# Tuning a minibinder against a bacterial esterase

The starting design was a 63-residue minibinder against an esterase from Pseudomonadota. Nothing was measured in a lab: the structures were computed, and each outcome was a model's judgment of the interface.

Target, possibly a single domain of the enzyme: MNAAPLQVRDIGSFHIGGHMVSLTRLAPRLRVSTANGAVHPIDPNGEMIAGQMYVQYVKLASPRSPHPLLLWHGGGMSGANWETTPDGRAGWQMFFLRAGFDVFVSDAVERGRASWAPYPDVYADAPYFRTGREAWEETFRFGPAGSWHADPAQRRTHDGLRFPVERMERFMNQFIPRWGGNDALTQHAYDALVGSLESSIVLTHSQGGSFGLNAALHAPDIDQ

Starting binder: HEETREFPGVTFIIREDSLEIIFDGRSHIMDLEGADIQVTPVDKGGKRTFLIAIDSAGPIRIQ

Folding the sequences together gives this model.
């Protein structure tokens, strides 16, 4: 439905967490820089930042809540999960803005706009990617084992499913690579975010819940 | 099954398939369609964190 326009004071972003990494003694690499195959040497050695998280915020001109709301996505996803539903409806970001909260949306370490550090130079293990079958049958359990099919007409769902599975491919556009070895970096960045605020309401989905509880328990005391 | 969690300025009401948030006399209800919702308030050293953890069969949607 068309509600009154939001009165916004500020839209912005920042990265938090992260640390300097130095790569040394790597051999020069060749990169193709044109469609016609011109090859240029690249020196991969040097310093870069790794382990950073990305946070976007929208701050209202006159927020009704004294507490900002933080939206933390689950595994294999990014902050895009909160924005617009696969079937085109406003997501939780807009819902909470209209309810009068300043809203912060994060992309966890190595996800979305947080970017990612090079494999194999910084991370030893390759990331892995969720397939449609894995999402359908295992992660989100839209149907039983064997129910996924590339042809949408042959897919089967559990009874009573409310998620708009007719838009499955649009949902799959949001899937991102997952790094299994970055939990500590992710926790560190979330600890830093929570610790940087006087108060917050943290809303997490799935994997994000464990990071949220740990971050809340790790927040520094400010009542000396 | 209905649970209420109160903080200064904010009340959360957890129902079977919805989360209601009340502040400044205003109510906002989110339909979560079969999601399990855990709400864990944490108040440590003047920092107030209110964790809402959602475990659902699908991605989060709003009514």
């Amino acid at each position: 439905m068309n509600a009154a326009p939001l009165q916004v004071r500020d839209i912005g972003s920042f990265h938090i967490g992260g640390h300097m990494v130095s790569l040394t003694r790597l051999a020069p690499r060749l990169r193709v820089s044109t469609a016609n195959g011109a090859v240029h040497p690249i020196d991969p050695n040097g310093e870069m930042i790794a382990g950073q998280m990305y946070v976007q915020y929208v701050k209202l001109a006159s927020p009704r809540s004294p507490h900002p709301l933080l939206l933390w996505h689950g595994g294999g996803m990014s902050g895009a999960n909160w924005e617009t539903t696969p079937d085109g409806r406003a997501g939780w970001q807009m819902f909470f803005l209209r309810a009068g909260f300043d809203v912060f949306v994060s992309d966890a370490v190595e996800r979305g706009r947080a970017s990612w550090a090079p494999y194999p130079d910084v991370y030893a293990d390759a990331p892995y990617f969720r397939t449609g079958r894995e999402a359908w049958e295992e992660t989100f359990r839209f149907g039983p084992a064997g129910s996924w099919h590339a042809d949408p007409a042959q897919r089967r769902t559990h009874d009573g499913l409310r998620f708009p599975v007719e838009r499955m491919e649009r949902f799959m556009n949001q899937f991102i690579p997952r790094w299994g070895g970055n939990d500590a970096l992710t926790q560190h960045a979330y600890d830093a975010l929570v610790g940087s605020l006087e108060s917050s309401i943290v809303l997490t989905h799935s994997q994000g819940g464990s990071f949220g509880l740990n971050a809340a328990l790790h927040a520094p005391d400010i009542d000396q | 099954h209905e649970e209420t969690r109160e903080f200064p300025g904010v009340t959360f009401i957890i129902r079977e398939d919805s989360l209601e948030i009340i502040f400044d006399g205003r109510s906002h209800i989110m339909d979560l369609e079969g999601a399990d919702i855990q709400v864990t308030p944490v108040d440590k050293g003047g920092k107030r964190t209110f964790l809402i953890a959602i475990d659902s069969a699908g991605p989060i949607r709003i009514q």

The binder's sixth strand, from Arg48 to Ile54, paired backbone to backbone with target Ser200 to Ser206. Binder Ile21, Phe23, Met30 and Leu32 covered the target helix bearing Trp92, Phe95, Phe96 and Ala99. The binder's tail reached target Trp92 and an aromatic cluster of Phe140, Phe142 and Phe163.

## The paired strand and its surroundings

Consider Lys47Gln + Gln63Tyr, which left predicted binding about the same. Binder Lys47 had hydrogen-bonded to the backbone of target Gly195 and Leu197. Glutamine lost those bonds, while the new tyrosine settled against target Thr85, Arg89, Phe163 and Pro164, so loss and gain may have cancelled. Neither was kept.

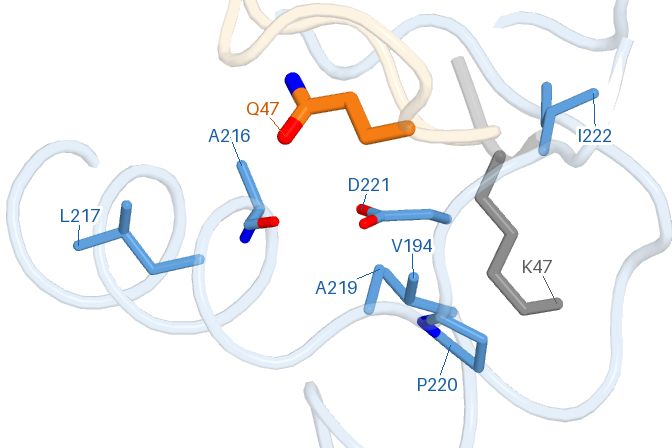
Lys47Gln, with the old side chain gray, the new one orange, and target residues including Pro220, Asp221 and Ile222 blue. The close-ups each come from a single predicted structure, whose polar contacts are dashed; the text follows the consensus of the predictions, so the two can differ.

Once Leu32Gln was made, the binder was predicted to grip more loosely than the starting design. Leucine had rested on target Trp92, and a polar amide probably suited that ring less well, though the variant could not be placed reliably.

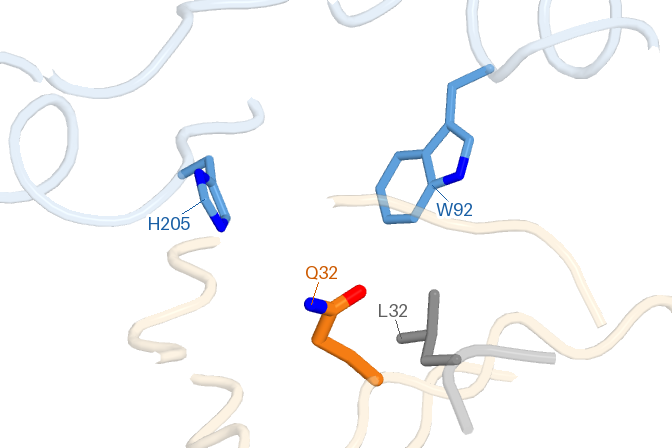
Leu32Gln with target Trp92 and His205.

For Phe23His + Glu33Arg, the model expected binding to hold. Phenylalanine had leaned on target Ala99; histidine hydrogen-bonded to that residue's backbone and met target Arg64, Gly100 and Phe101. The new arginine lay near target Arg162, where repulsion may have offset any gain. Both were set aside.

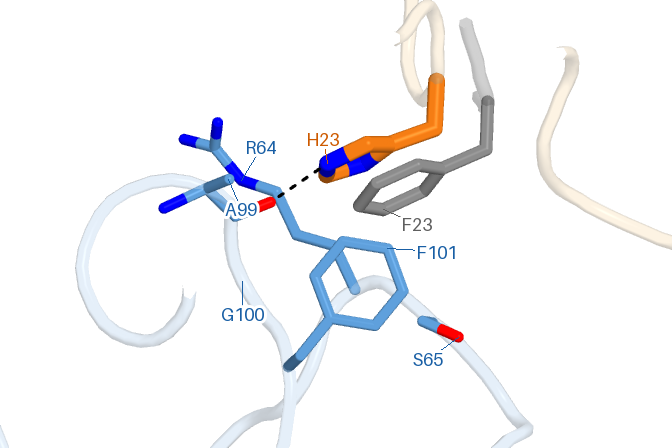
Phe23His with target Arg64, Ala99 and Phe101.

Introduced into this binder, Ser56Leu was neutral for predicted binding and was not retained. Leucine lay against target His205, which serine had only grazed, but the fuller contact brought no evident benefit.

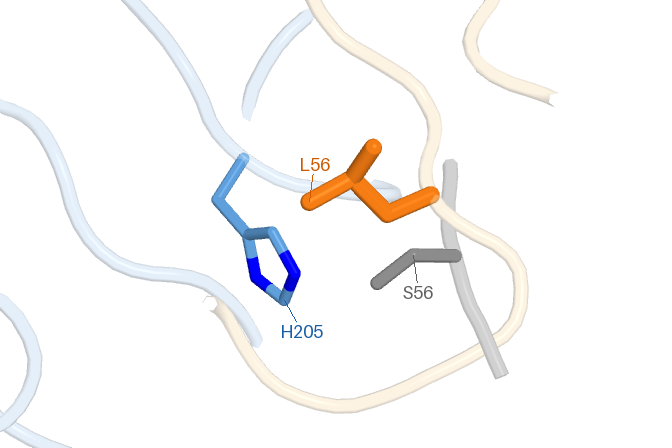
Ser56Leu with target His205.

In a word, the prediction for Lys44His + Ala53Tyr was neutral. Histidine lost lysine's hydrogen bond to the backbone of target Leu217, and tyrosine, like alanine, only skimmed target Thr204 and Gly209. The starting design remained the best so far.

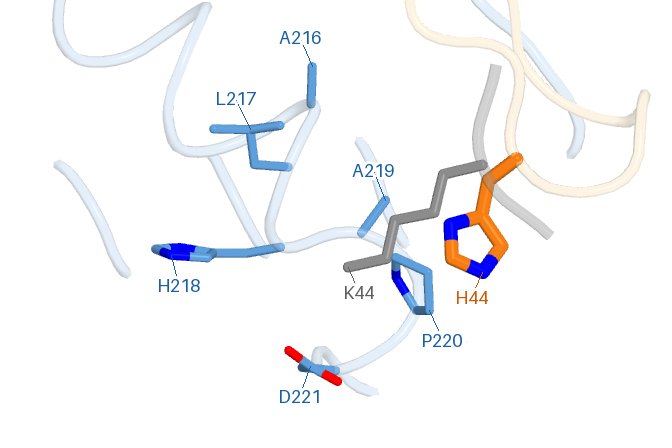
Lys44His with target Ala216 through Asp221.

Predicted affinity after Phe12Glu + Ile52Tyr: greatly reduced. Binder Phe12 had made no steady target contact, whereas Ile52 had paired with target Val202 and Thr204 and rested on Leu203. No trustworthy pose emerged. Tyrosine may have crowded the paired strands, or glutamate may have unsettled the binder's fold.

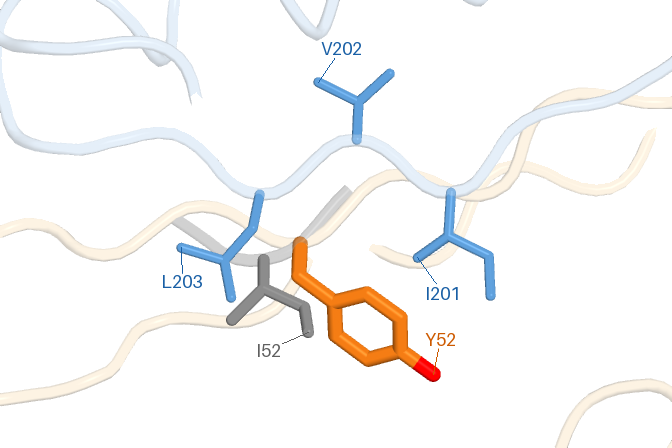
Ile52Tyr with target Ile201, Val202 and Leu203.

## Along the target's aromatic helix

Consider Ile62Pro, which improved predicted binding and gave the best design so far. Proline kept isoleucine's contacts with target Gly91 and Trp92 and added Phe95, although a backbone hydrogen bond to target Arg89 disappeared. Because its ring restricts the backbone, proline may have steadied the tail.

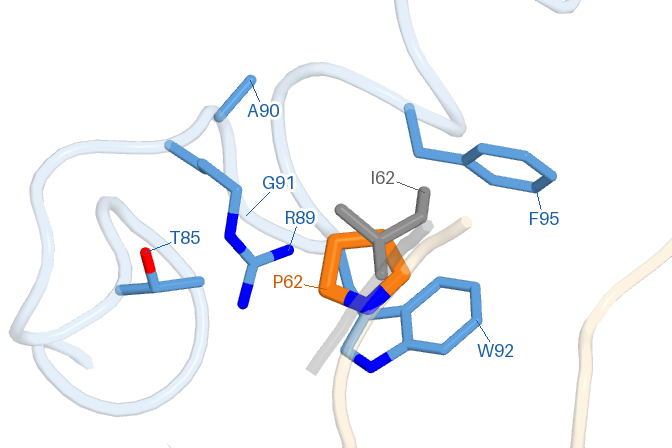
Ile62Pro with target Gly91, Trp92 and Phe95.

With Met30Tyr added to that design, the modelled grip loosened. Methionine had nestled among target Trp92, Phe96 and Leu203, while tyrosine only brushed Trp92. A flexible chain probably fitted this recess better than a rigid ring.

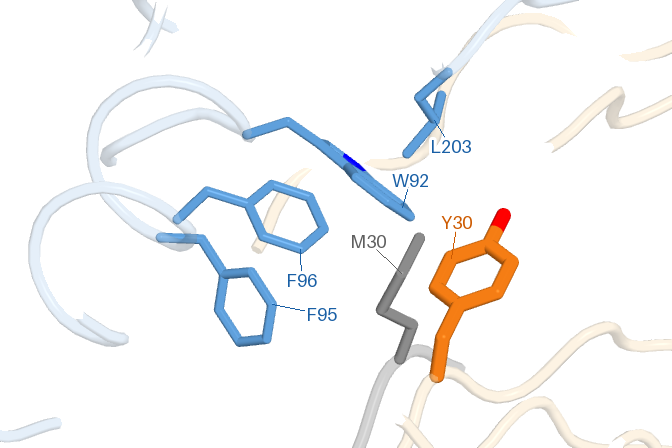
Met30Tyr with target Trp92, Phe96 and Leu203.

For Met30Phe + Pro59Arg, the model expected binding to fall. The pair put another ring at binder position 30 and a charge where proline had touched target Phe140, Phe142, Phe163 and Phe171. Either could have hurt, and the variant's placement was too uncertain to interpret.

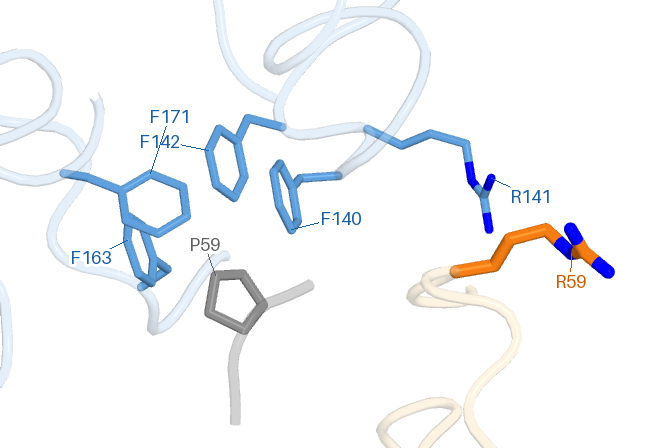
Pro59Arg, with the variant laid onto the earlier design's pose, near target Phe140, Phe142, Phe163 and Phe171.

Introduced together, Phe12Arg + Pro62Ile were a large setback for predicted binding and left no dependable pose. In the best design so far, binder Phe12 touched target Ile201 and binder Pro62 lay on target Trp92 and Phe95. The loss exceeded proline's earlier gain, suggesting that the charge at position 12 also did harm.

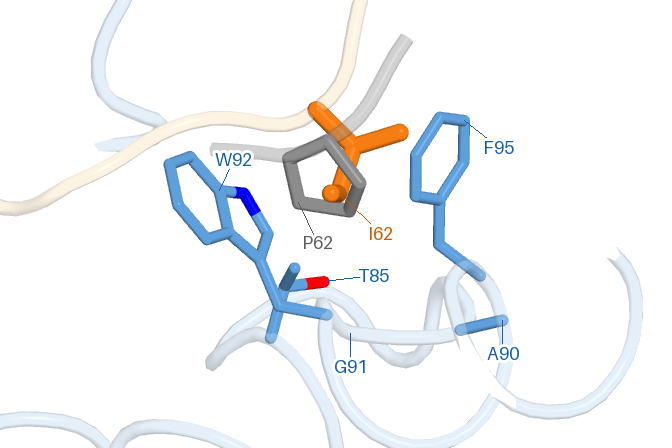
Pro62Ile with target Gly91, Trp92 and Phe95.

Summed up in a word, the forecast for Ile29Met was worse. Both side chains merely grazed target Phe95, so local contacts did not explain it. Elsewhere, contacts were reshuffled, with binder Phe7 leaving target His67 and Ile201.

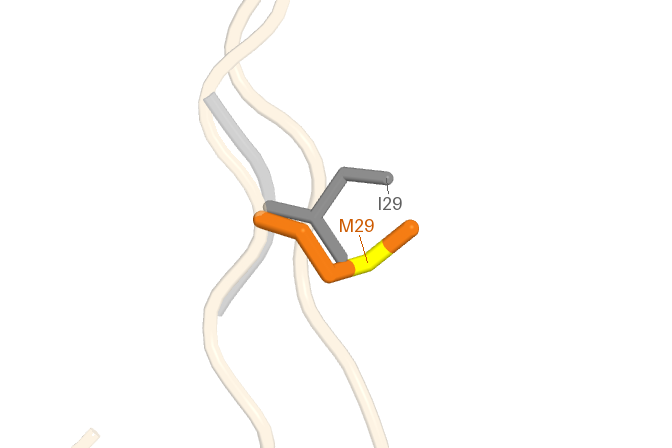
Ile29Met, with no target residue close enough to be drawn.

Computed affinity after Phe23Val: greatly improved. Valine kept phenylalanine's contacts with target Arg64, Ser65 and Phe101 but gave up Ala99, while binder Val10 and Ile21 now reached target Phe101. The smaller hydrophobic side chain may have let its neighbours settle closer. Val23 was carried forward with Pro62.

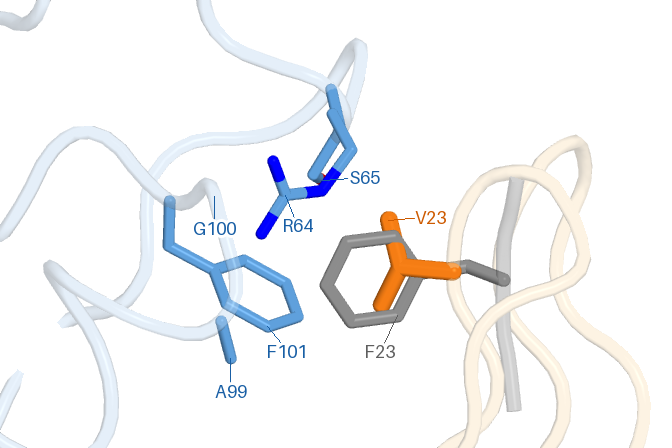
Phe23Val with target Arg64, Ser65, Ala99 and Phe101.

## The sixth strand and the tail

Consider Lys44Tyr + Leu51Asn, which worsened predicted binding. Where lysine had only brushed target Leu217, tyrosine engaged target Val194, Ala215 and Ala216. Asparagine traded leucine's packing against target Val202, Gly212 and Leu213 for a hydrogen bond to Thr204. A polar group in that nonpolar patch was a plausible cause, though it was not tested alone.

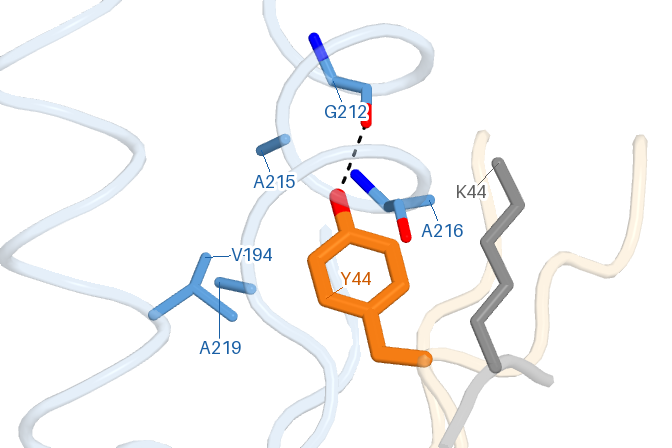
Lys44Tyr, with the old binder laid onto the new pose, near target Val194, Ala215 and Ala216.

Once Gly58Gln was made, the binder was predicted to grip more tightly, and the substitution was kept. Glycine had scarcely reached target Phe140 and His205, whereas glutamine's backbone hydrogen-bonded to His205. Replacing flexible glycine may have favored a useful loop shape.

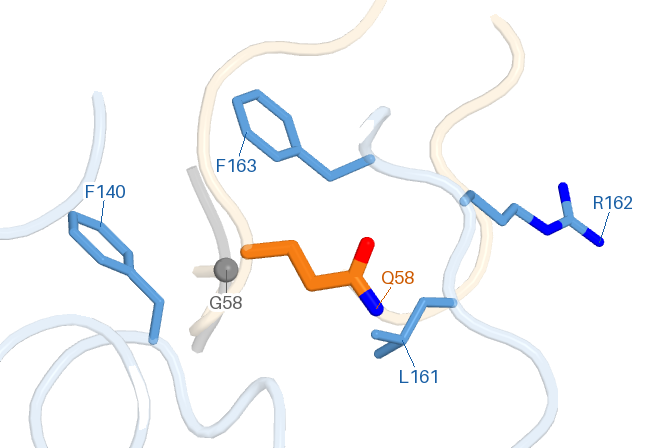
Gly58Gln with target Phe140, Leu161, Arg162 and Phe163.

For Ile54Lys + Arg61Ala, the model expected binding to fall sharply. The pose shifted, and lysine lost isoleucine's packing against target Leu203 and its backbone pairing with Ser206. Alanine touched target Phe163 but lacked arginine's backbone bond to target Trp92. A charge in the hydrophobic centre seemed the likelier cause, although the effects were not separated.

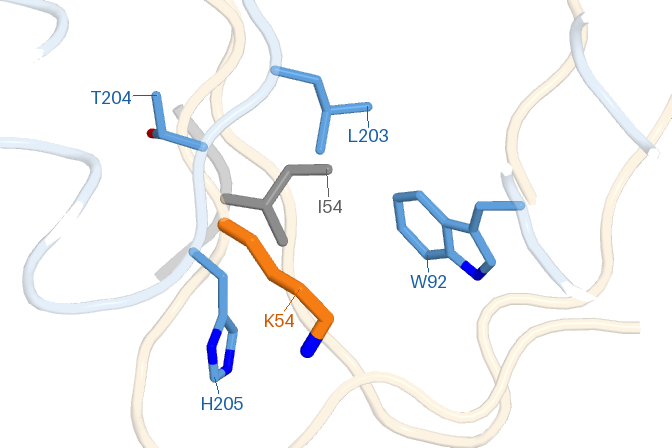
Ile54Lys with target Trp92, Leu203, Thr204 and His205.

Introduced into the best design so far, Ala57Pro was neutral for modelled binding and was not kept. Both residues made only glancing contact around target Thr139 and Phe140.

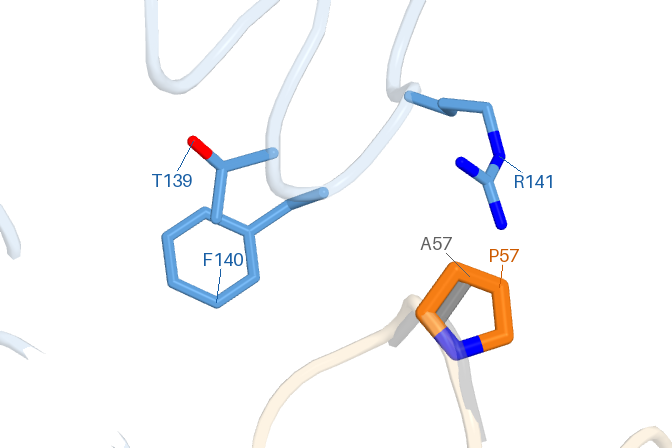
Ala57Pro with target Thr139, Phe140 and Arg141.

The one-word prediction for Leu51Val + Arg61Tyr was better. Arginine had sat beside the similarly charged target Arg162; tyrosine instead hydrogen-bonded to target Asn81 and lay against Thr85, Pro86, Phe163 and Pro164. Of leucine's partners, valine retained only target Gly212. The contacts pointed to tyrosine as the source of the gain without proving it, and both were carried forward.

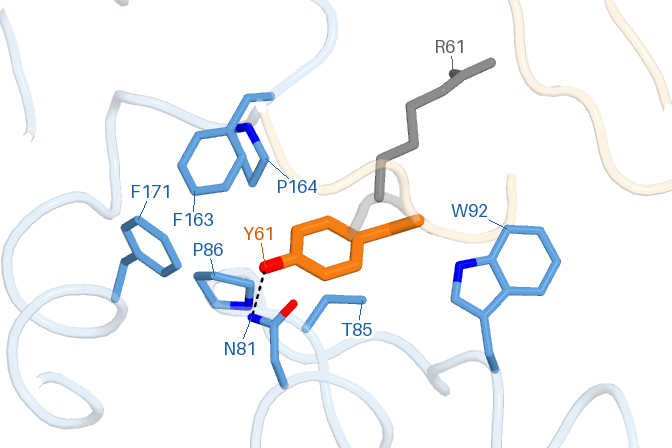
Arg61Tyr with target Asn81, Thr85, Pro86, Phe163 and Pro164.

Expected affinity after Asp24Gln + Phe50Ala: improved. Glutamine kept aspartate's contact with target Arg64 and added a hydrogen bond to its backbone. Alanine preserved phenylalanine's pairing with target Ser200 and Val202 and its contact with Ile201, suggesting that the ring was dispensable. Binder Lys44 also gained a salt bridge to target Asp221. Both substitutions were kept, their separate contributions unknown.

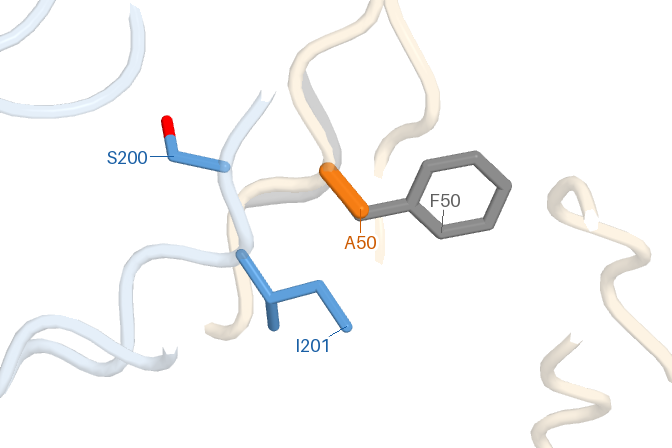
Phe50Ala with target Ser200 and Ile201.

## The whole interface

The best design overall carried Phe23Val + Asp24Gln + Phe50Ala + Leu51Val + Gly58Gln + Arg61Tyr + Ile62Pro, and its predicted binding was far better than the starting design's.

Final binder: HEETREFPGVTFIIREDSLEIIVQGRSHIMDLEGADIQVTPVDKGGKRTAVIAIDSAQPIYPQ

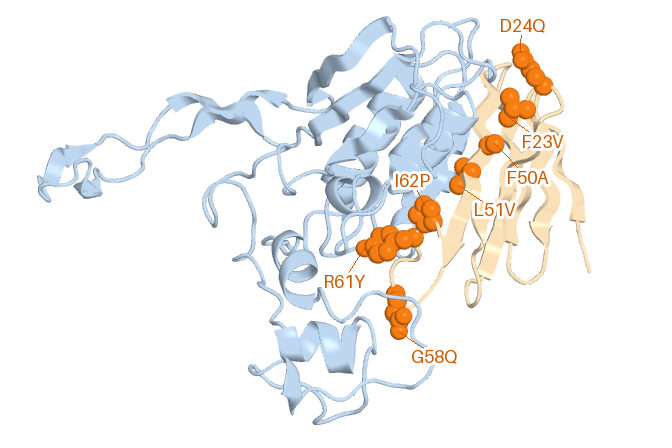
The final complex, with the target pale blue, the binder pale orange, and side chains that differ from the start as orange spheres.

The predictions favored a binder strand paired with target Ser200 to Ser206 and lined with aliphatic side chains: isoleucine at binder positions 52 and 54, with alanine at 50 and valine at 51 sufficient. Over the target's aromatic helix they favored flexible Met30 and nonpolar Leu32 on the binder, with Ile29 left in place and a compact Val23 beside target Phe101.

In the binder's tail, they favored Gln58, Pro59 against the target's phenylalanine cluster, Tyr61 reaching target Asn81, and Pro62 on target Trp92. Substitutions at binder positions 47, 53, 56 and 57 made little difference.

They disfavored aromatic rings at binder position 30 and glutamine at 32. Charges at 12, 54 or 59, asparagine at 51 and tyrosine at 52 also looked best avoided, although each was seen only alongside another substitution.